A 75-residue minibinder against the protein CinA, one variant at a time

The target is damage-inducible protein CinA from Alphaproteobacteria, in a sequence that may be only one domain of it.

Target sequence: MKQLTQSAINLIEICKQKNLKIGTAESCTGGLISSIITSISGSSEVFELGYVTYSNQSKIDLLKVNYRDIQDYGAVSRVVCSQMSSNIISLHPNINLSIAVSGIAGPKSDDTKKEVGLVYVSVSLNKKTLCKEYKFGEIGRDNVRLNTSIEAFEISYELASQL

Starting minibinder design: GIRAYNEKNNVEIYYDDESGTAEAFIEDDNGDIEYFMVEVESIEEAIEALAEIFEDISPDDDYYFYDEDGNFIRQ

The predicted pose of the binder on its target:
């Protein structure tokens, strides 16, 4: 919990310094990323909005994720997750930094080819998108969600620091 | 579009001049693939953008360039 909160604080501070606005698209984390951000004093200066697109249809309807890509690659995939973050930037011109996560928190996998703990984290900063794959394993649903959120903040900080 | 490959870091880049985007796949030390995408005007700009993000990548690294059909066009 301390690492999660500290990673979010670091992200908020650099976004204030760089005049960046944050948007989120969460699936497996269910709003945890947005919740941690908004729990920190001063977050209203940098946090614009968050999506919780838990179903495939909500990813299509709200984030304009390509239907064929969900059919071909699944919602837990690099192709879908990177669209979730990059499409926030195109949908919301006032957002500079978008954070998307999609994964299998467990305890069961809904996909026979994908294991529990498989997570994609995608961060878009303006015209750049970086997407990373993590295989956390069967460490428990709460721990998958926790580690996903930490990595999302760390990648976001990494990109913002390059400005 | 143009493709570029760098063996040193096992980096593969594809630039689509129609959409103005470059996509890169970078293998890290653990063999895991990182995906990077950037809106740029040339594959050279994409290489520069990669070098800004990935510490081990330099714009001076050797790249092999190929056309859409896989034909070598320059180094």
């Amino acid at each position: 919990m301390k690492q999660l909160t500290q990673s979010a604080i670091n992200l908020i501070e650099i976004c204030k310094q760089k005049n960046l606005k944050i948007g989120t698209a969460e699936s497996c984390t269910g709003g945890l990323i947005s919740s941690i951000i908004t729990s920190i004093s001063g977050s209203s200066e940098v946090f614009e909005l968050g999506y919780v697109t838990y179903s495939n249809q909500s990813k299509i309807d709200l984030l304009k994720v390509n239907y064929r890509d969900i059919q071909d690659y699944g919602a837990v995939s690099r192709v879908v997750c990177s669209q979730m973050s990059s499409n926030i930037i195109s949908l919301h011109p006032n957002i500079n930094l978008s954070i998307a996560v999609s994964g299998i928190a467990g305890p069961k996998s809904d996909d026979t080819k994908k294991e529990v703990g498989l997570v994609y984290v995608s961060v878009s900063l303006n015209k750049k998108t970086l997407c990373k794959e993590y295989k956390f394993g069967e460490i428990g649903r709460d721990n998958v969600r926790l580690n996903t959120s930490i990595e999302a903040f760390e990648i976001s900080y990494e990109l913002a620091s390059q400005l | 579009g143009i493709r570029a490959y760098n063996e040193k870091n096992n980096v593969e880049i594809y630039y689509d001049d129609e959409s103005g985007t470059a996509e890169a796949f970078i293998e890290d030390d653990n063999g895991d693939i990182e995906y990077f995408m950037v809106e740029v005007e040339s594959i050279e700009e994409a290489i520069e953008a990669l070098a800004e993000i990935f510490e081990d990548i330099s714009p001076d690294d050797d790249y092999y360039f190929y056309d859409e059909d896989g034909n070598f066009i320059r180094q």

Every structure and every effect described here is computed; no binding has been measured.

Q: The first template is the starting design, and the template is always the best design so far. A variant carries two mutations, F25M and E52D. In the template, the binder's Phe25, on a strand, packs against the target's Arg78, and the binder's Glu52, on a helix, forms a salt bridge with the target's Lys128. What happens to predicted affinity?

A: Practically nothing, so the template stays as it is. Met25 still packs against Arg78, while Asp52 only grazes Lys128 and Gln162. Methionine is also large and hydrophobic, which may be why it can stand in for phenylalanine here.

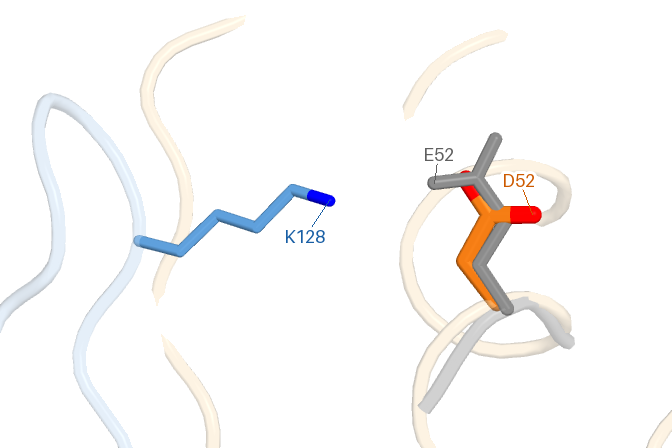
Close-up of E52D near the target's Lys128, with the old side chain in gray, the new one in orange and the target residue in blue. These views use one predicted model apiece and draw its polar contacts as dashes; the text follows the consensus of the predictions, so the two can differ.

Q: Next come Y35H and M37L, on the binder strand that runs alongside the target's edge strand. Tyr35 packs against the target's Arg78 and Cys131 and pairs with Cys131 through backbone hydrogen bonds. Met37 packs against Thr129 and pairs with it in the same way. How does this variant compare with the template?

A: It is a large predicted loss, and neither mutation is kept. The model cannot place His35 or Leu37 with any confidence, so there are no new contacts to interpret. Histidine is smaller and more polar than tyrosine, which may hurt, but the two mutations are not separated here.

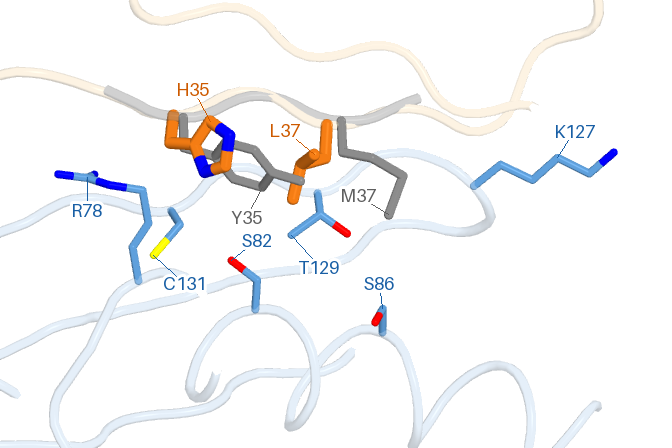
Close-up of Y35H and M37L with the target's Arg78, Ser82, Ser86, Lys127, Thr129 and Cys131.

Q: The mutation E34D shortens an acidic side chain on the same strand. Glu34 packs against the target's Lys132 and forms a salt bridge with it. Does the shorter acid change the prediction?

A: Yes, E34D is expected to enhance affinity, and it is carried forward into a new template. Asp34 keeps both the packing and the salt bridge with Lys132. The listed contacts are the same before and after, so they do not explain the gain.

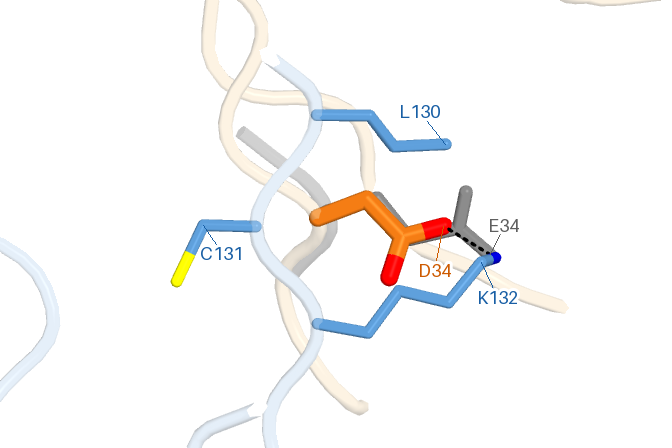
Close-up of E34D with the target's Leu130, Cys131 and Lys132.

Q: From the template with Asp34, a variant combines D34E and F36W. Asp34 packs against and salt-bridges the target's Lys132, and Phe36, also on the strand, packs against Lys128. What is the predicted effect?

A: A loss, so Asp34 and Phe36 stay. Glu34 keeps its salt bridge and now also packs against Leu130, while Trp36 moves off Lys128 and onto Leu130 and Leu159. D34E simply undoes the previous gain, so it probably accounts for part of the loss. The share due to the bulkier tryptophan is unknown.

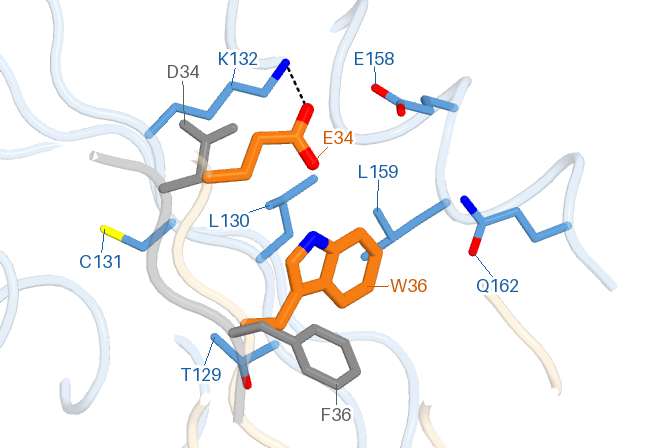
Close-up of D34E and F36W with the target's Thr129, Leu130, Cys131, Lys132, Glu158, Leu159 and Gln162.

Q: F54E is made alone, in the loop that follows the helix. Phe54 makes only slight contact with the target's Leu130. How much does the mutation matter?

A: A great deal: F54E is expected to reduce affinity strongly, and the template is unchanged. Glu54 has no steady contact with the target. A likely reason is that a charged side chain is a poor replacement for an aromatic one beside a leucine.

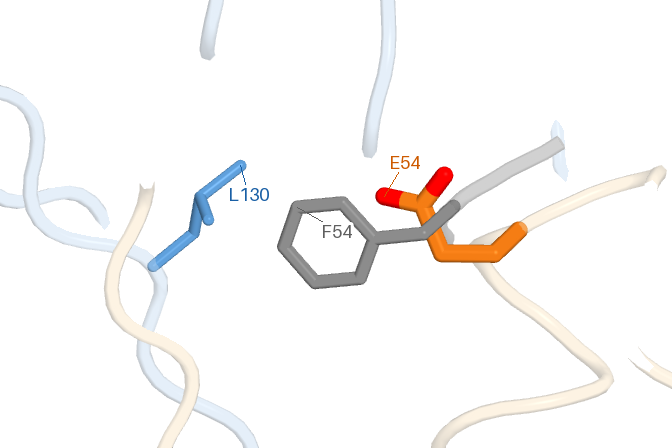
Close-up of F54E with the target's Leu130.

Q: Two positions change to phenylalanine, Y35F and I53F. Tyr35 now packs against the target's Arg78, Ser82 and Cys131, with backbone pairing to Cys131, and Ile53, on the helix, packs against Leu159. Is the pair an improvement on the template?

A: No, the pair is a predicted loss and is not kept. Phe35 retains every listed contact of Tyr35. Phe53 reaches more of the target than Ile53 did, packing against Leu130, Glu158, Leu159 and Gln162. More contacts do not bring a better prediction here; phenylalanine may be too bulky at position 53, though Y35F could also contribute.

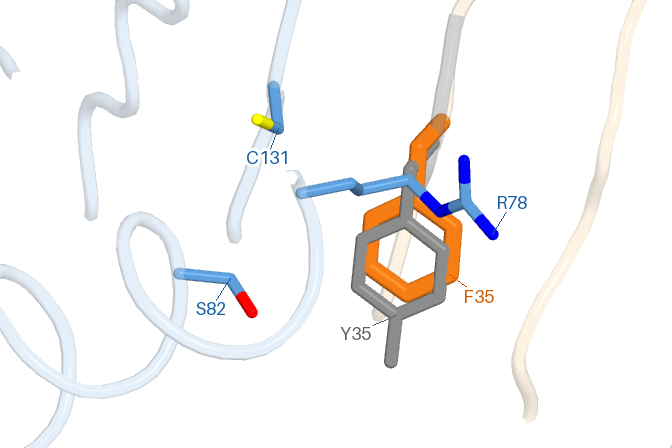
Close-up of Y35F with the target's Arg78, Ser82 and Cys131.

Q: Y35F returns, this time with E52L. Tyr35 has the same contacts as before, and Glu52 forms its salt bridge with the target's Lys128. What does the model predict?

A: This variant too is expected to reduce affinity, so the template holds. Phe35 again keeps the contacts of Tyr35, but Leu52 merely brushes Gln162, and the salt bridge between the binder's Asp34 and the target's Lys132 disappears as well. Removing a negative charge that faced a lysine is a plausible cause, though the variant does not isolate it.

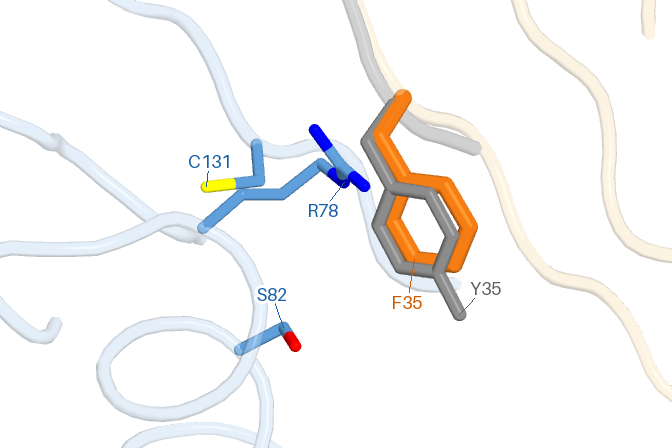
Close-up of Y35F, from the variant that also carries E52L, with the target's Arg78, Ser82 and Cys131.

Q: M37I is tested alone. Met37 packs against the target's Thr129 and pairs with it through backbone hydrogen bonds. Can another hydrophobic residue take its place?

A: Not without a predicted loss, and Met37 stays in the template. Ile37 keeps both the packing and the backbone pairing with Thr129, so the contacts give no explanation for the drop.

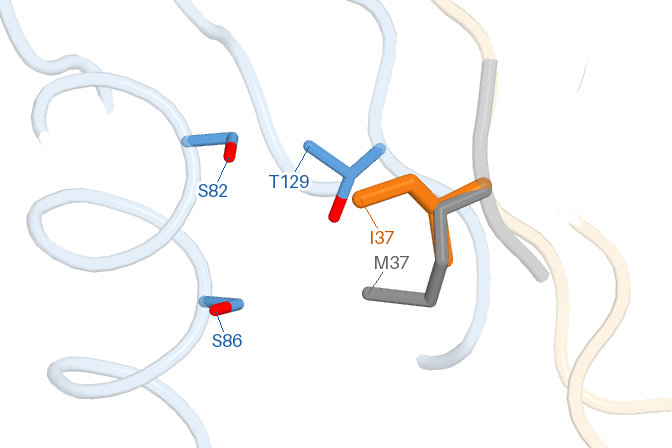
Close-up of M37I with the target's Ser82, Ser86 and Thr129.

Q: Two neighbors on the helix change together, E52K and I53M. Glu52 forms a salt bridge with the target's Lys128, and Ile53 packs against Leu159. Where does the prediction go?

A: It goes down, and neither mutation is carried forward. Lys52 just skims Gln162. Met53 packs against both Leu130 and Leu159, and the binder's Phe36 gains contact with Leu130. These extra hydrophobic contacts do not rescue the variant. Placing a lysine where an acid had faced Lys128 probably introduces repulsion, but the part played by I53M is not separated.

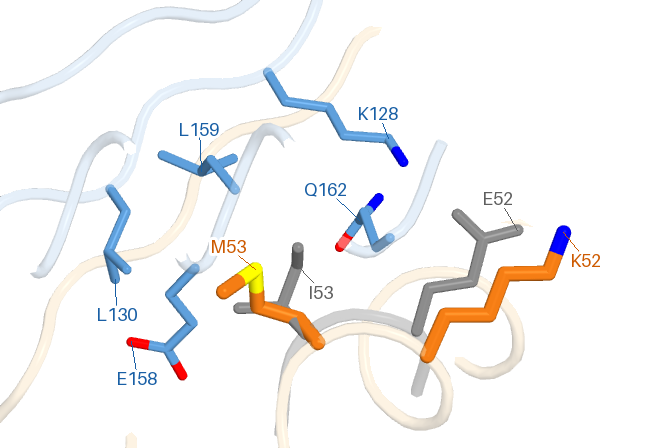
Close-up of E52K and I53M with the target's Lys128, Leu130, Glu158, Leu159 and Gln162.

Q: E39A trims a side chain at the far end of the pairing strand. Glu39 packs against the target's Lys127 and pairs with it through backbone hydrogen bonds. Does the rest of the side chain matter?

A: The model suggests that it does, since E39A is a predicted loss and the template remains. Ala39 keeps both the packing and the backbone pairing. What it lacks is the negative charge, which may have been favorable near a lysine even though no salt bridge is listed.

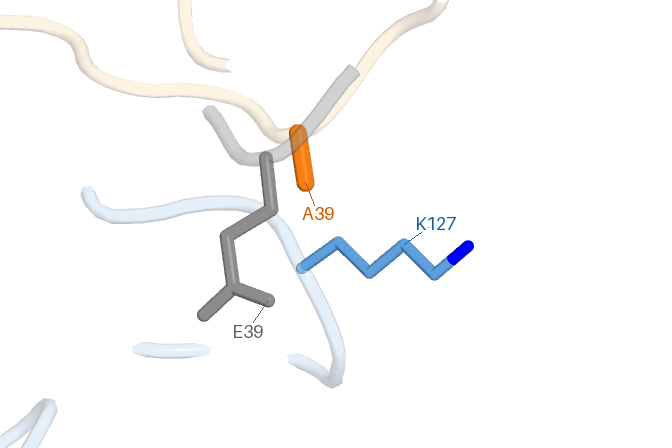
Close-up of E39A with the target's Lys127.

Q: A variant joins E39D with A49G. Glu39 packs against and pairs with the target's Lys127, and Ala49, on the helix, lightly touches Lys128. What follows?

A: Affinity is expected to fall, so both original residues stay. Asp39 still packs against Lys127 but no longer shows the backbone pairing, and Gly49 has no steady contact with the target. Aspartate keeps the charge but is shorter, which may not suit this position; A49G could equally be responsible.

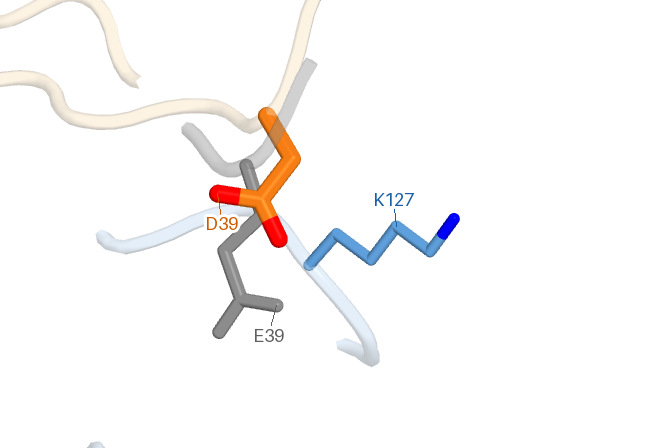
Close-up of E39D with the target's Lys127.

Q: F36M is made alone. Phe36 packs against the target's Lys128. Is methionine an adequate substitute?

A: Not according to the prediction, which is a loss; Phe36 is retained. Met36 still packs against Lys128, so the listed contact does not account for the result.

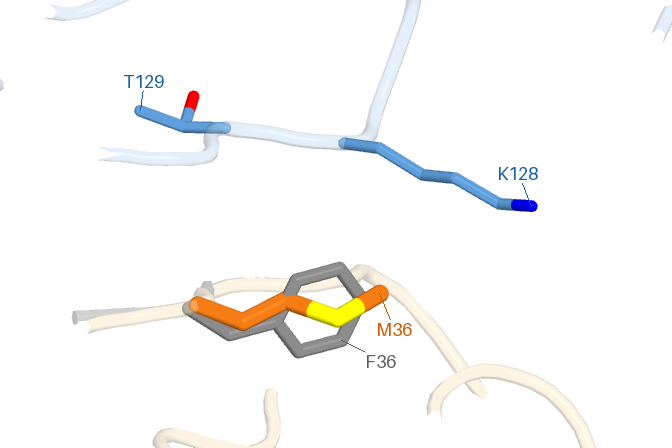
Close-up of F36M with the target's Lys128 and Thr129.

Q: Two aromatic residues are replaced at once, by F36Q and F54M. Phe36 packs against the target's Lys128, and Phe54 lightly touches Leu130. How does the variant fare against the template?

A: Much worse: the predicted loss is large, and the template does not change. Neither Gln36 nor Met54 has a position the model is sure of. Glutamine is polar where a hydrophobic residue had sat, which may be costly, but the two mutations cannot be told apart.

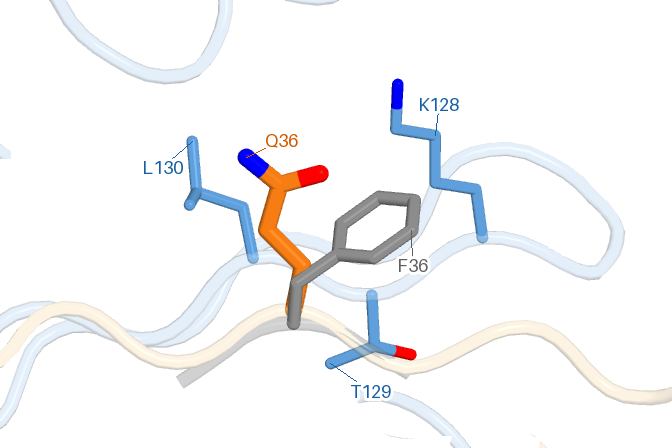
Close-up of F36Q with the target's Lys128, Thr129 and Leu130.

Q: I53E puts a charge on the helix. Ile53 packs against the target's Leu159. What is the predicted consequence?

A: A loss, with Ile53 staying in the template. Glu53 has only glancing contact with Glu158, Leu159 and Gln162. A negative charge is a poor match for a leucine and is likely to be repelled by the nearby glutamate.

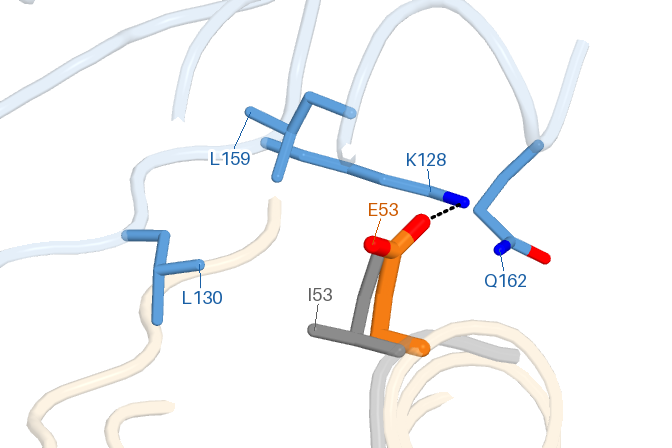
Close-up of I53E with the target's Lys128, Leu130, Leu159 and Gln162.

Q: G20E and D32T are made together. Gly20 has no steady contact with the target, and Asp32, at the start of the pairing strand, sits close to the target's Glu133, which carries the same charge. What does this variant do?

A: It is a predicted gain, and both mutations enter the new template. Glu20 still makes no steady contact, while Thr32 lightly touches Glu133. Relief of the repulsion between Asp32 and Glu133 is the likelier reason, although G20E is not tested separately.

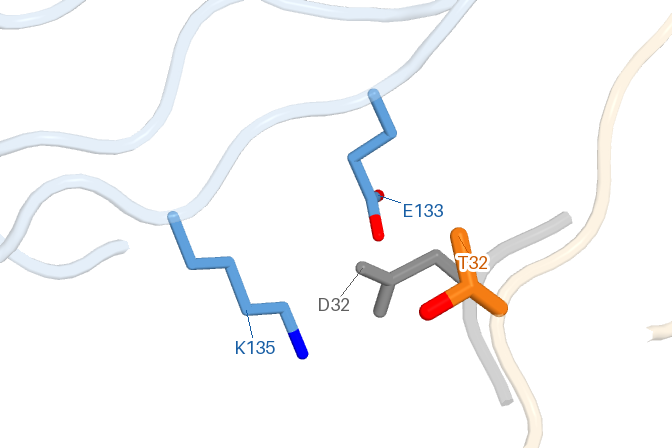
Close-up of D32T with the target's Glu133 and Lys135.

Q: E52D, seen earlier beside F25M, is now made alone. Glu52 forms a salt bridge with the target's Lys128. Does the shorter acid matter?

A: There is no appreciable predicted change, and Glu52 stays. Asp52 loses the salt bridge and only grazes Gln162. Keeping a negative charge in the area may be enough, with the exact salt bridge counting for little.

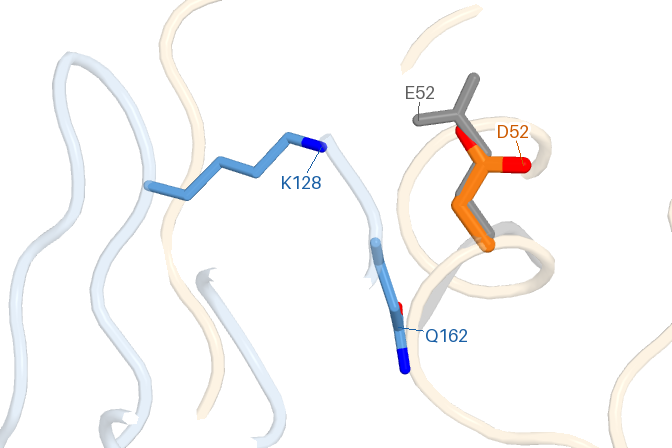
Close-up of E52D, made alone, with the target's Lys128 and Gln162.

Q: D28K reverses a charge on a binder strand. Asp28 has no steady contact with the target. Can such a position affect the prediction?

A: It can: D28K is expected to enhance affinity and joins the template. Lys28 has no steady contact either, but its surroundings shift. Thr32 now packs against the target's Glu133 and Lys135, and the backbone of Ile33 forms a hydrogen bond to Glu133. Exchanging a negative charge for a positive one may suit the region around Glu133, though this effect would be indirect.

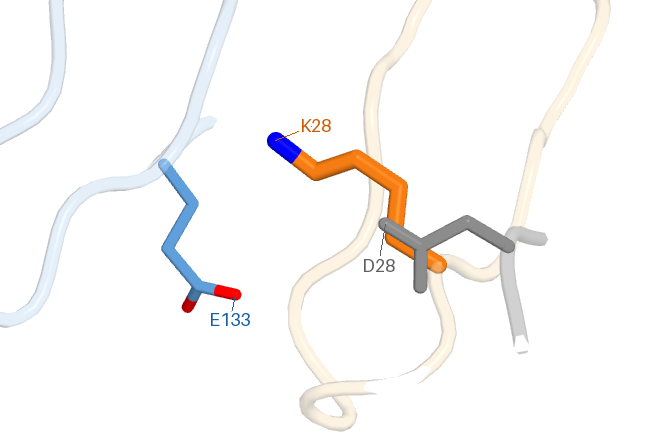
Close-up of D28K with the target's Glu133.

Q: E39Q and I53H are combined. Glu39 packs against and pairs with the target's Lys127, and Ile53 packs against Leu159 and Gln162. What does the model make of them?

A: It predicts a loss, and neither mutation is kept. Gln39 retains the contacts of Glu39. His53 packs against Leu130 and Gln162 and gains a hydrogen bond to Gln162. Elsewhere, Asp34 and Glu52 lose their salt bridges with Lys132 and Lys128, and Phe54 loses its packing against Leu130. Losing the negative charge at position 39 may contribute, as may the change at 53.

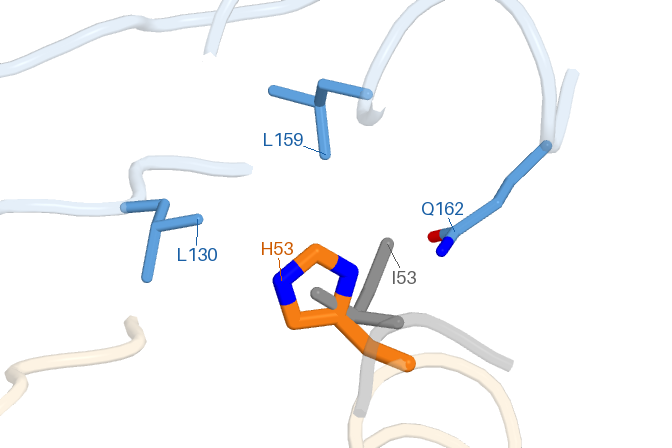
Close-up of I53H with the target's Leu130, Leu159 and Gln162.

Q: F36L and M37R change two neighbors on the pairing strand. Phe36 packs against the target's Lys128 and Leu130, and Met37 packs against Thr129 and pairs with it through the backbone. Does the variant replace the template?

A: It does, with a predicted gain, and both mutations are carried forward. Leu36 keeps the contacts of Phe36. Arg37 keeps those of Met37 and adds side-chain hydrogen bonds to Ser86 and Thr129. The gain comes despite the loss of the salt bridges of Asp34 and Glu52 and of the backbone pairing at Glu39. The new hydrogen bonds of the long, polar arginine are a likely reason, but the effect of F36L is not isolated.

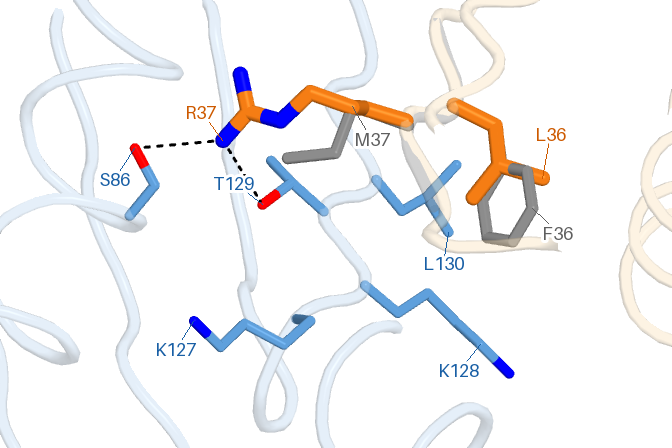
Close-up of F36L and M37R with the target's Ser86, Lys127, Lys128, Thr129 and Leu130.

This last variant is the best design overall, and its predicted gain over the starting design is large. It carries G20E, D28K, D32T, E34D, F36L and M37R.

Final design: GIRAYNEKNNVEIYYDDESETAEAFIEKDNGTIDYLRVEVESIEEAIEALAEIFEDISPDDDYYFYDEDGNFIRQ

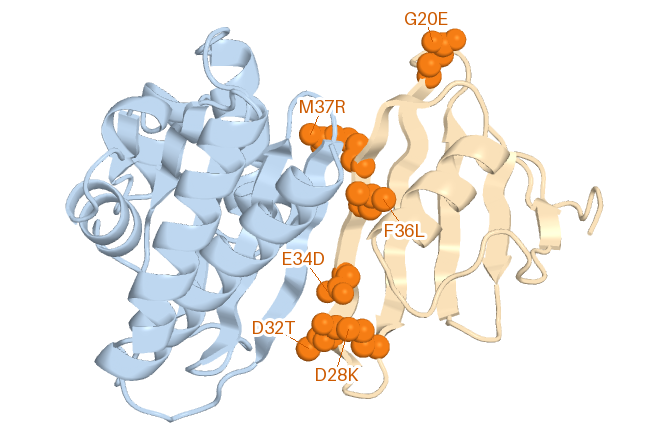
The whole final complex, with the target in pale blue, the binder in pale orange and the side chains that differ from the starting design as orange spheres.

What does this target want from a binder? The predictions favor a strand, residues 32 to 39, lying along the target's strand from Lys127 to Lys135, supported by a helix and loop that bring Ile53 to Leu159 and Phe54 to Leu130.

Along the strand, position 32 favors an uncharged residue such as threonine over an acid beside Glu133, though that mutation came with G20E. Position 34 favors aspartate over glutamate near Lys132. Tyrosine is the safest choice at 35, since histidine and phenylalanine appeared only in losing variants, always with a partner. At 36 a hydrophobic residue seems best: methionine alone lost, glutamine and tryptophan lost in company, and leucine was accepted alongside M37R. Position 37 appears to reward arginine, which can hydrogen bond to Ser86 and Thr129, while isoleucine alone lost. Glutamate is preferred at 39, near Lys127; alanine alone lost, and aspartate and glutamine lost in combinations.

On the helix, position 53 favors isoleucine. Glutamate alone lost, and phenylalanine, methionine and histidine each lost with a partner. Position 52 tolerates either acid, while leucine and lysine appeared only in losing pairs. Phe54 should be kept, as a charge there was very costly. At 25, methionine seems to be tolerated in place of phenylalanine against Arg78.

The things to avoid are acids close to Glu133, charge beside Leu130 or Leu159, and the assumption that more contacts mean a better design. Residues without steady contact deserve attention too, since D28K alone brought a predicted gain.